Researcher: The target is a DUF2188 domain-containing protein from Alphaproteobacteria: MARALHIVINSMDRWWVDFEGRATGPFETIQQAAVEAQAIARVTARETGRIAEVLAPDASGKYWVVWTSARDGAPKALEFLTGQAA

The starting binder is this nanobody: EVQLVESGGGLVQPGRSLTLSCAASGFTYYALEQGWYRQAPGKQRELVAAIIGPKANYADSVKGRFTISRDNAKNSIYLQMNSLRPEDTALYYCARRDLSSSLRSYDYWGQGTQVTVSS

The predicted pose of the binder on its target:
Amino acid sequence: MARALHIVINSMDRWWVDFEGRATGPFETIQQAAVEAQAIARVTARETGRIAEVLAPDASGKYWVVWTSARDGAPKALEFLTGQAA
Amino acid sequence: EVQLVESGGGLVQPGRSLTLSCAASGFTYYALEQGWYRQAPGKQRELVAAIIGPKANYADSVKGRFTISRDNAKNSIYLQMNSLRPEDTALYYCARRDLSSSLRSYDYWGQGTQVTVSS
């Protein structure tokens, strides 16, 4: 079954969460968007049984899995979610 | 590789309408953002309209006159331009930001289609 991707996107100086064409936002910060993306992803995983992931970009535009419903696949990139440490 | 092909440009009188089309071809993992930009001679390229999912955003100068839309089945976006003015004269570019399977984002641009509004 395909993974359920919840993508954190910067557009027009605001942040958005996109899930399969459904955009949630805008948010002022990447941290706010990532928190909401995680909340949505938890619901997706519970309701569909799919592995749900949150993807977010670093400053270079590289995307990372910053949260996953898969127990063994949890990423170590929580720094992106805090943003204040940067 | 993604290719973007614009069409629908032309010479029109003020007050008339045009529809621009942008067909994407090639393989990507995920479309992050899609939109239209324009560049008039001697000016910087400017955003006209952008779409993420169902959300559309517009430059103030075109709000109420232009409408961006998307047809995911045809992998295409459109720009309906109504009440055209001479200041809308520009080379219009389709652009998209895509996520690759290696999780890097890339920007793709079309070659542009000319819209000329002359009184």

Where does it sit?

Modeller: On a site made mostly of strands, including target Ile7, Ile9, Trp16 and Tyr63, with Met12 and Gly21 in loops. Every structure and outcome here is predicted rather than measured. Numbering is sequential along each chain, without an antibody scheme, and swaps always refer to the binder. The template is the best design so far.

Researcher: In CDR3, Leu99 rests against target Tyr63, and Ser102's backbone hydrogen-bonds to target Lys62. True or false: L99A+S102H would favor binding.

Modeller: False; predicted binding is far worse. The mutant has no reliable placement, and neither swap can be blamed separately.

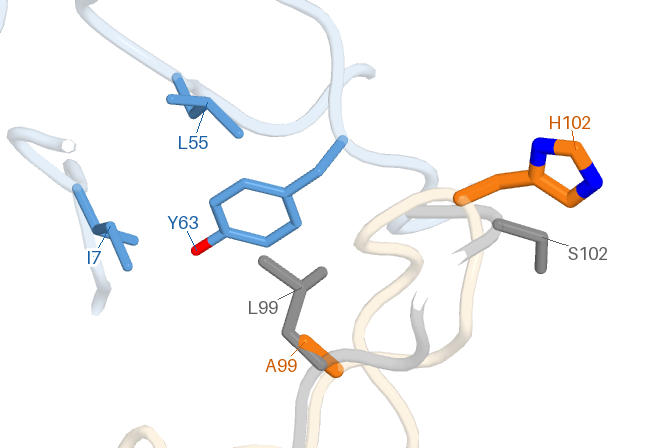
L99A+S102H near target Ile7, Leu55 and Tyr63, with old side chains gray, new ones orange and target residues blue. Each close-up shows one of several predicted models, with close polar atoms joined by dashes; a bond that most other predictions lack is treated as absent in the text.

Researcher: In CDR1, Tyr29 touches target Leu5, while Tyr30 touches target Ile7 and hydrogen-bonds to Asp18. CDR3's Arg97 bonds to target Asn10's backbone. Is binding impaired by Y29N+Y30F+R97T?

Modeller: Yes, severely, in the prediction. No convincing complex forms. Losing hydrogen-bonding groups might contribute, but the swaps aren't separated.

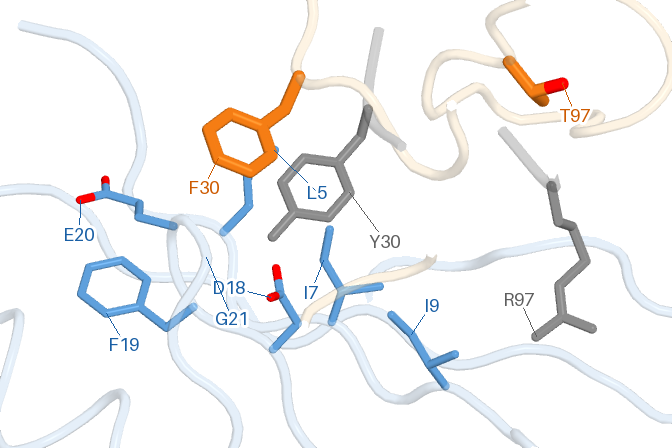
Y30F+R97T with target residues including Ile7, Ile9 and Asp18.

Researcher: Y29F+L32F+G53L changes Tyr29 again, along with CDR1's Leu32, against target Ile9 and Tyr63, and CDR2's Gly53, grazing target Asp18 and Gly21. Is this predicted to be the better binder?

Modeller: No, predicted far worse, with no dependable pose. Extra bulk at binder positions 32 or 53 may crowd the interface.

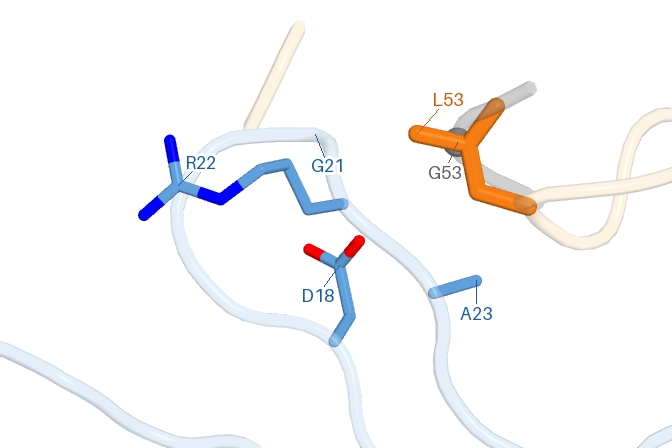
G53L laid onto the template's pose, near target Asp18, Gly21, Arg22 and Ala23.

Researcher: CDR2's Asn57 touches target Met12, and CDR3's Arg104 skims target Ser60, Gly61 and Lys62. Is binding diminished in N57Y+L99M+R104Y, which also replaces the leucine against target Tyr63?

Modeller: No, predicted binding is about the same, so the template stays. Tyr57 adds target Trp16, Met99 adds target Leu55, and Tyr104 leans on target Lys62, whose bond to binder Ser102 disappears. Broader contact brings no evident benefit.

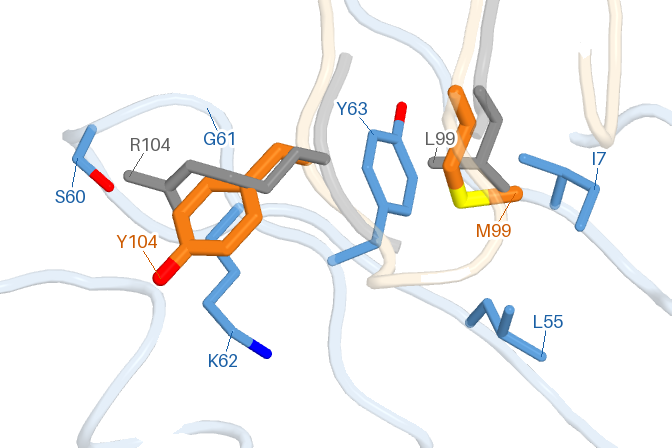
L99M+R104Y with target residues including Leu55, Lys62 and Tyr63.

Researcher: CDR2's Pro54 lies against target Arg22 and Ala23, and Leu99 against target Tyr63. What verdict would you give P54D+L99I?

Modeller: Favorable; predicted binding rises greatly, and this becomes the template. Asp54 hydrogen-bonds backbone to backbone with target Gly21, and both it and binder Lys55 bond to target Ala23's backbone. Ile99 keeps the leucine's contact. Proline lacks a backbone NH, so replacing it plausibly permits this pairing, though neither swap is isolated.

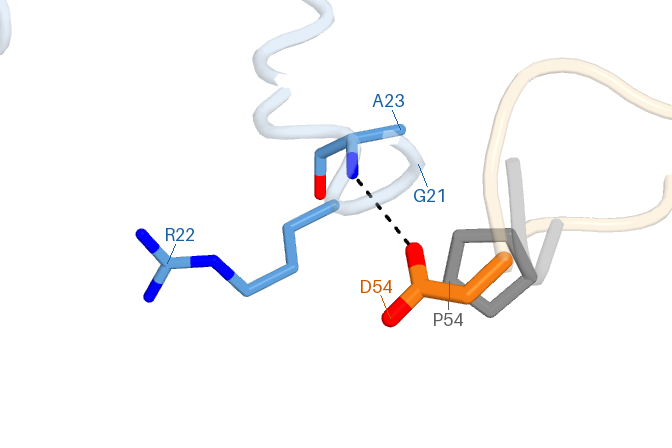
P54D beside target Gly21, Arg22 and Ala23.

Researcher: Besides that bond, Lys55 touches target Trp16 and Ala23, while Leu32 meets target Ile9 and Tyr63. True or false: L32N+K55T would favor binding.

Modeller: False; it is expected to disfavor binding heavily. There is no trustworthy pose to inspect, but polar asparagine and short threonine could each sacrifice nonpolar contact.

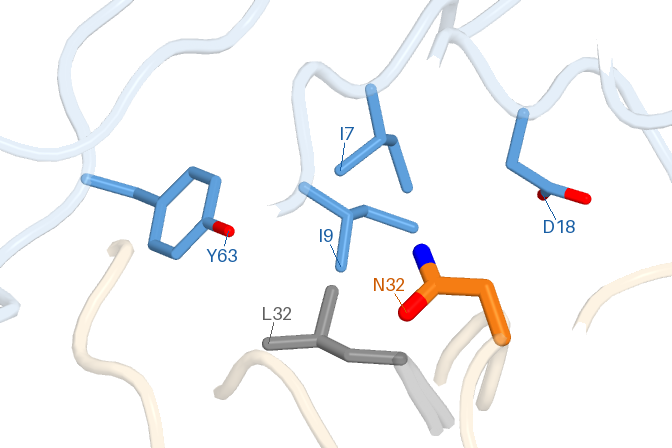
L32N near target Ile7, Ile9, Asp18 and Tyr63.

Researcher: CDR3's Asp98 has no consistent target contact. Is binding impaired by D98V?

Modeller: No, it's predicted to be preserved, and the template stays. Valine makes no lasting contact either. Elsewhere, binder Asp54 gains target Arg22, while binder Tyr29 and Tyr30 lose target Leu5 and Glu20, respectively.

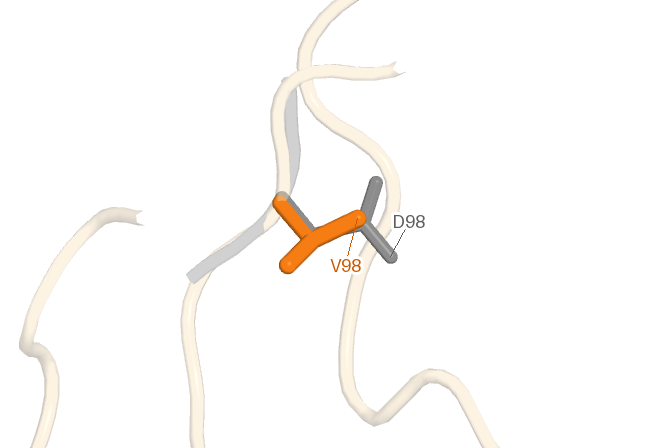
D98V, with no target residue close enough to draw.

Researcher: CDR2's Ile52 nestles against target Ile9, Ser11 and Trp16. Is I52E predicted to be the better binder?

Modeller: No, predicted far worse, without a credible placement. This single swap probably puts a charge on a largely nonpolar patch, where shedding water is costly.

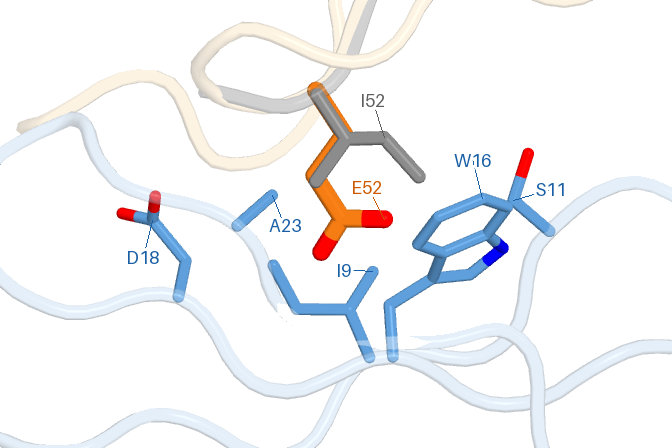
I52E laid onto the template's pose, with target residues including Ile9, Ser11 and Trp16.

Researcher: In this template Arg104 contacts target Lys62, and Leu32 still meets target Ile9 and Tyr63. Is binding diminished in L32P+R104K?

Modeller: Yes, modelled binding falls sharply. Pro32 touches target Ile7 and Ile9 but loses Tyr63, Lys104 has no steady partner, and other CDR1 contacts shift. Proline may distort that stretch of backbone, though both swaps could matter.

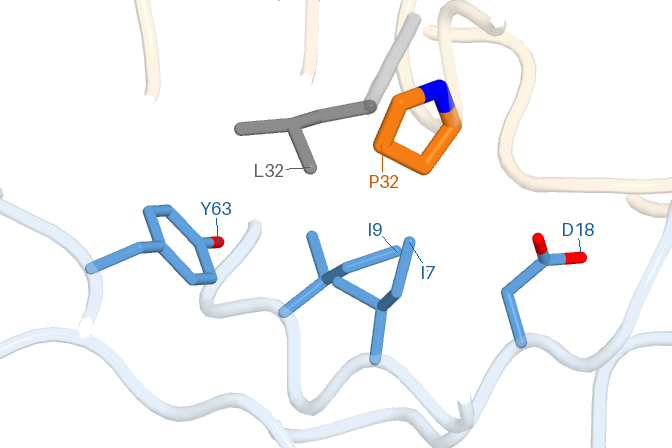
L32P near target Ile7, Ile9, Asp18 and Tyr63.

Researcher: L32V+A50L+Y58F changes the same leucine, plus CDR2's Ala50 and Tyr58, which brush target Ser11 and Met12, respectively. Your verdict?

Modeller: Neutral; predicted binding is flat, and the swaps aren't kept. Val32 retains target Ile9, Leu50 reaches target Met12, and Phe58 makes no stable contact. Binder Ile52 and Leu103 lose some packing. A smaller hydrophobic residue seems tolerable at 32, at least in this company.

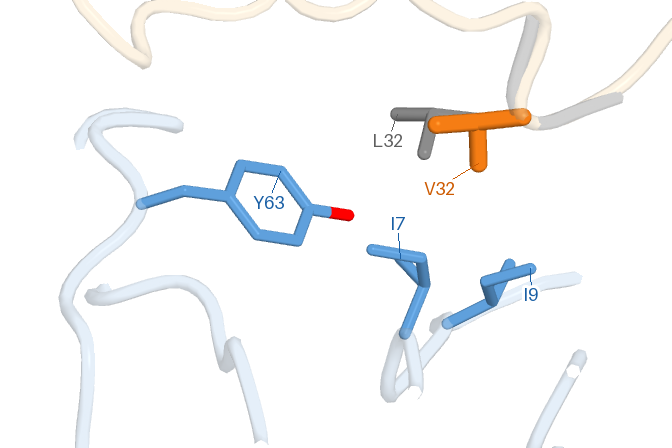
L32V beside target Ile7, Ile9 and Tyr63.

Researcher: Tyr30 touches target Ile7 and hydrogen-bonds to target Asp18 and Glu20's backbone. True or false: Y30R would favor binding.

Modeller: True; predicted binding improves, making this the template. Yet Arg30 only grazes those residues and target Leu5. Binder Leu32 gains target Ile7 and binder Asp54 gains target Arg22, while binder Tyr29 and Arg104 lose packing. The contacts don't clearly explain the gain.

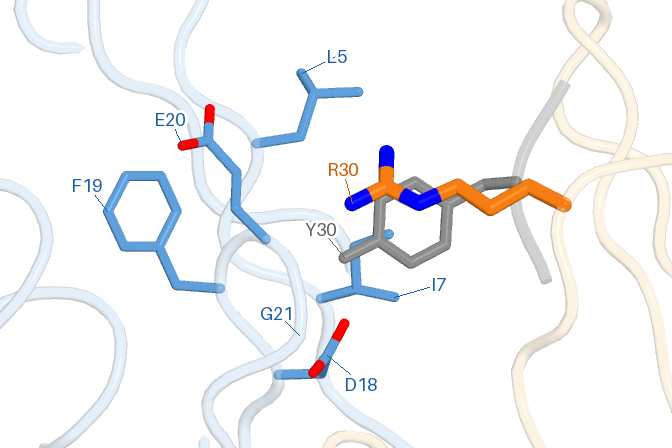
Y30R with target residues including Leu5, Ile7, Asp18 and Glu20.

Researcher: Leu32 now spans target Ile7, Ile9 and Tyr63, the last shared with binder Ile99. Is binding impaired by L32D+I99M?

Modeller: Yes, it's predicted to be impaired. Asp32 keeps only target Ile9, Met99 spreads across target Ile7, Leu55 and Tyr63, and binder Ser105 loses a bond to target Gly61. Methionine is tolerated in an earlier mutant, so charge against the nonpolar patch is the likelier cause.

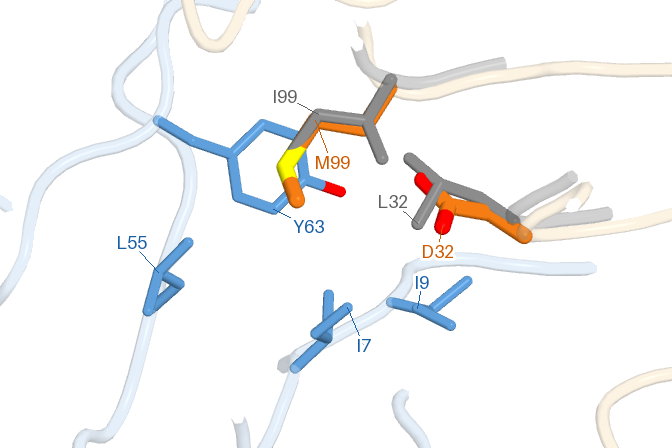
L32D+I99M near target Ile7, Ile9, Leu55 and Tyr63.

Researcher: Tyr29 and Asp98 lack steady target contacts, and Arg30's are faint. Is Y29D+R30Y+D98V predicted to be the better binder?

Modeller: Yes, predicted better, and it becomes the template. Restored Tyr30 lies against target Ile7 and Asp18, hydrogen-bonding to that aspartate and target Gly21's backbone. Asp29 and Val98 have no steady partners. Since removing Tyr30 also helps in the earlier setting, its value may depend on its neighbors; no swap earns sole credit.

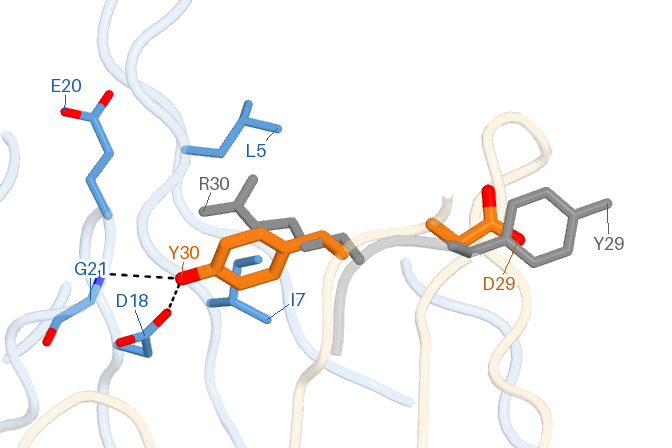
Y29D+R30Y with target residues including Ile7, Asp18 and Gly21.

Researcher: Arg97 bonds to target Asn10's backbone, and Arg104 skims target Ser60 through Lys62. Is binding diminished in R97H+R104Q?

Modeller: No, computed binding is about level, and the template stays. His97 loses the bond, but Gln104 bonds to target Gly61's backbone and touches Lys62, while binder Ser105 gains target Tyr63. These changes may offset each other.

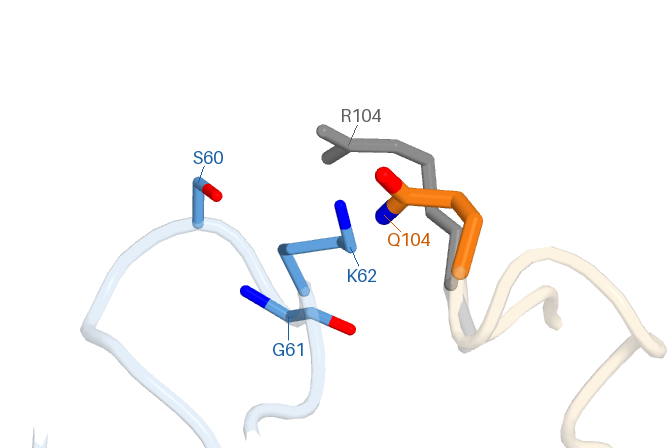
R104Q beside target Ser60, Gly61 and Lys62.

Researcher: Gly53 grazes target Asp18, Gly21 and Ala23; Asp54 holds target Gly21 through Ala23; Asn57 touches target Met12 and Trp16. What verdict for G53H+D54I+N57D?

Modeller: Unfavorable; predicted binding drops steeply. His53 hydrogen-bonds to target Asp18 and Asp57 forms a salt bridge with target Arg14, but Ile54 disengages and binder Lys55 loses its bond to target Ala23. The new side-chain interactions apparently cannot replace bonds to the target's backbone.

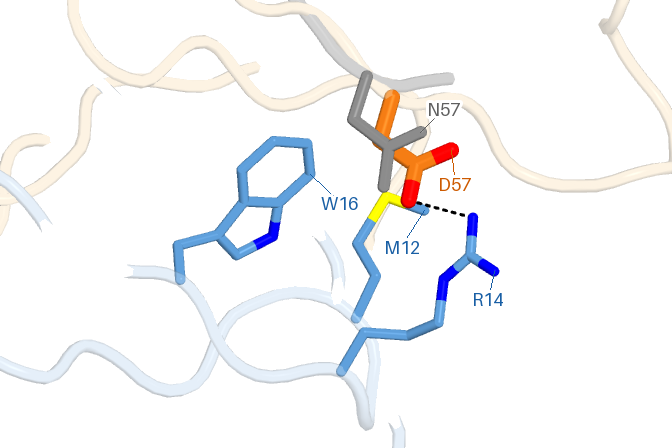
N57D near target Met12, Arg14 and Trp16.

Researcher: N57L+A59I replaces that same asparagine and CDR2's Ala59, which brushes target Met12. True or false: it would favor binding.

Modeller: False; predicted binding is essentially unaffected, so neither swap is kept. Leu57 retains target Met12 and Trp16, and Ile59 settles against the methionine. Extra hydrophobic bulk seems to add little here.

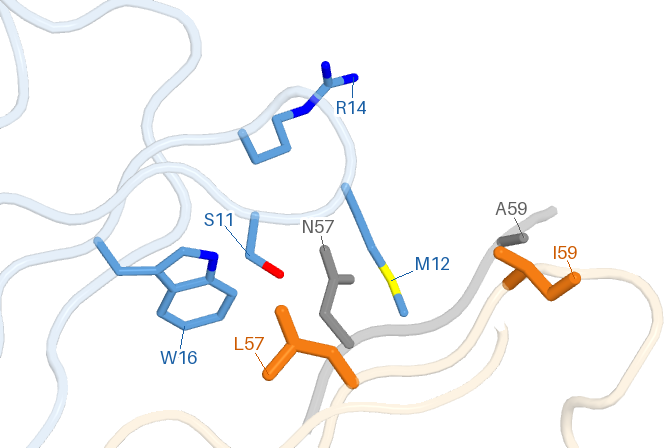
N57L+A59I near target Ser11, Met12, Arg14 and Trp16.

Researcher: Gly53 lies just within reach of target Asp18, Gly21 and Ala23. Is binding impaired by G53Y?

Modeller: Yes, greatly, according to the prediction. Tyr53 presses on target Gly21, while binder Asp54 loses its backbone bond there and its contact with target Arg22. Binder Lys55 loses its bond to target Ala23. The ring probably wedges the backbones apart, consistent with the mutants carrying leucine or histidine here.

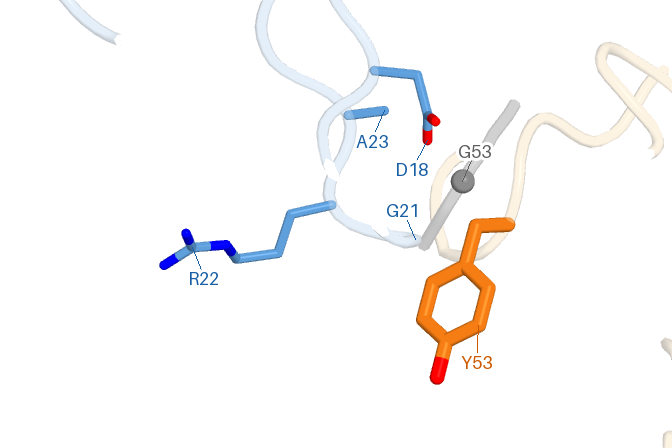
G53Y beside target Asp18, Gly21, Arg22 and Ala23.

Researcher: Which design ranks best overall?

Modeller: The one carrying Y29D+P54D+D98V+L99I, predicted to bind far better than the start: EVQLVESGGGLVQPGRSLTLSCAASGFTDYALEQGWYRQAPGKQRELVAAIIGDKANYADSVKGRFTISRDNAKNSIYLQMNSLRPEDTALYYCARRVISSSLRSYDYWGQGTQVTVSS

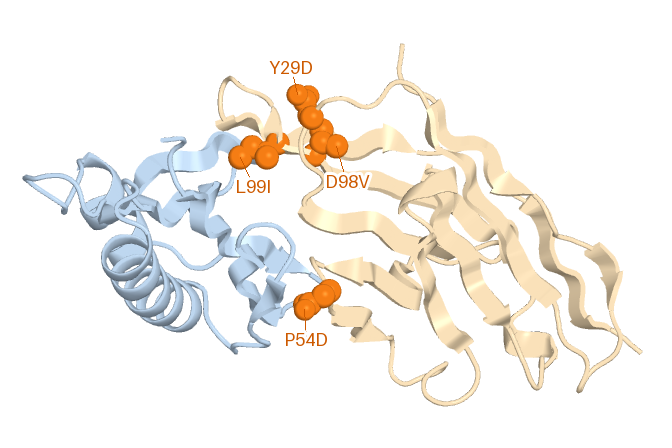
The final complex, target pale blue and binder pale orange, with side chains differing from the start as orange spheres.

Researcher: What does this target want from a binder?

Modeller: The predictions favor a CDR2 lying close to the backbone of target Gly21 through Ala23, with tiny Gly53 leaving room for Asp54 and Lys55 to hydrogen-bond. They also favor aliphatic side chains on the strands: binder Ile52 against target Trp16, Leu32 against target Ile7, Ile9 and Tyr63, and Ile99 against that same tyrosine.

The best design keeps backbone bonds from binder Leu103 and Ser105 to target Tyr63 and Gly61, a bond from Glu33 to target Ser11, and framework Leu47 against target Met12, though no swap tests these. Binder Tyr30 engages target Asp18, but the preference there seems to depend on context, while binder positions 57 and 104 accept varied side chains.

The predictions argue against bulk at binder position 53 and negative charge at 52 and, less certainly because those swaps come in combinations, against polar residues or proline at 32 and proline or isoleucine at 54.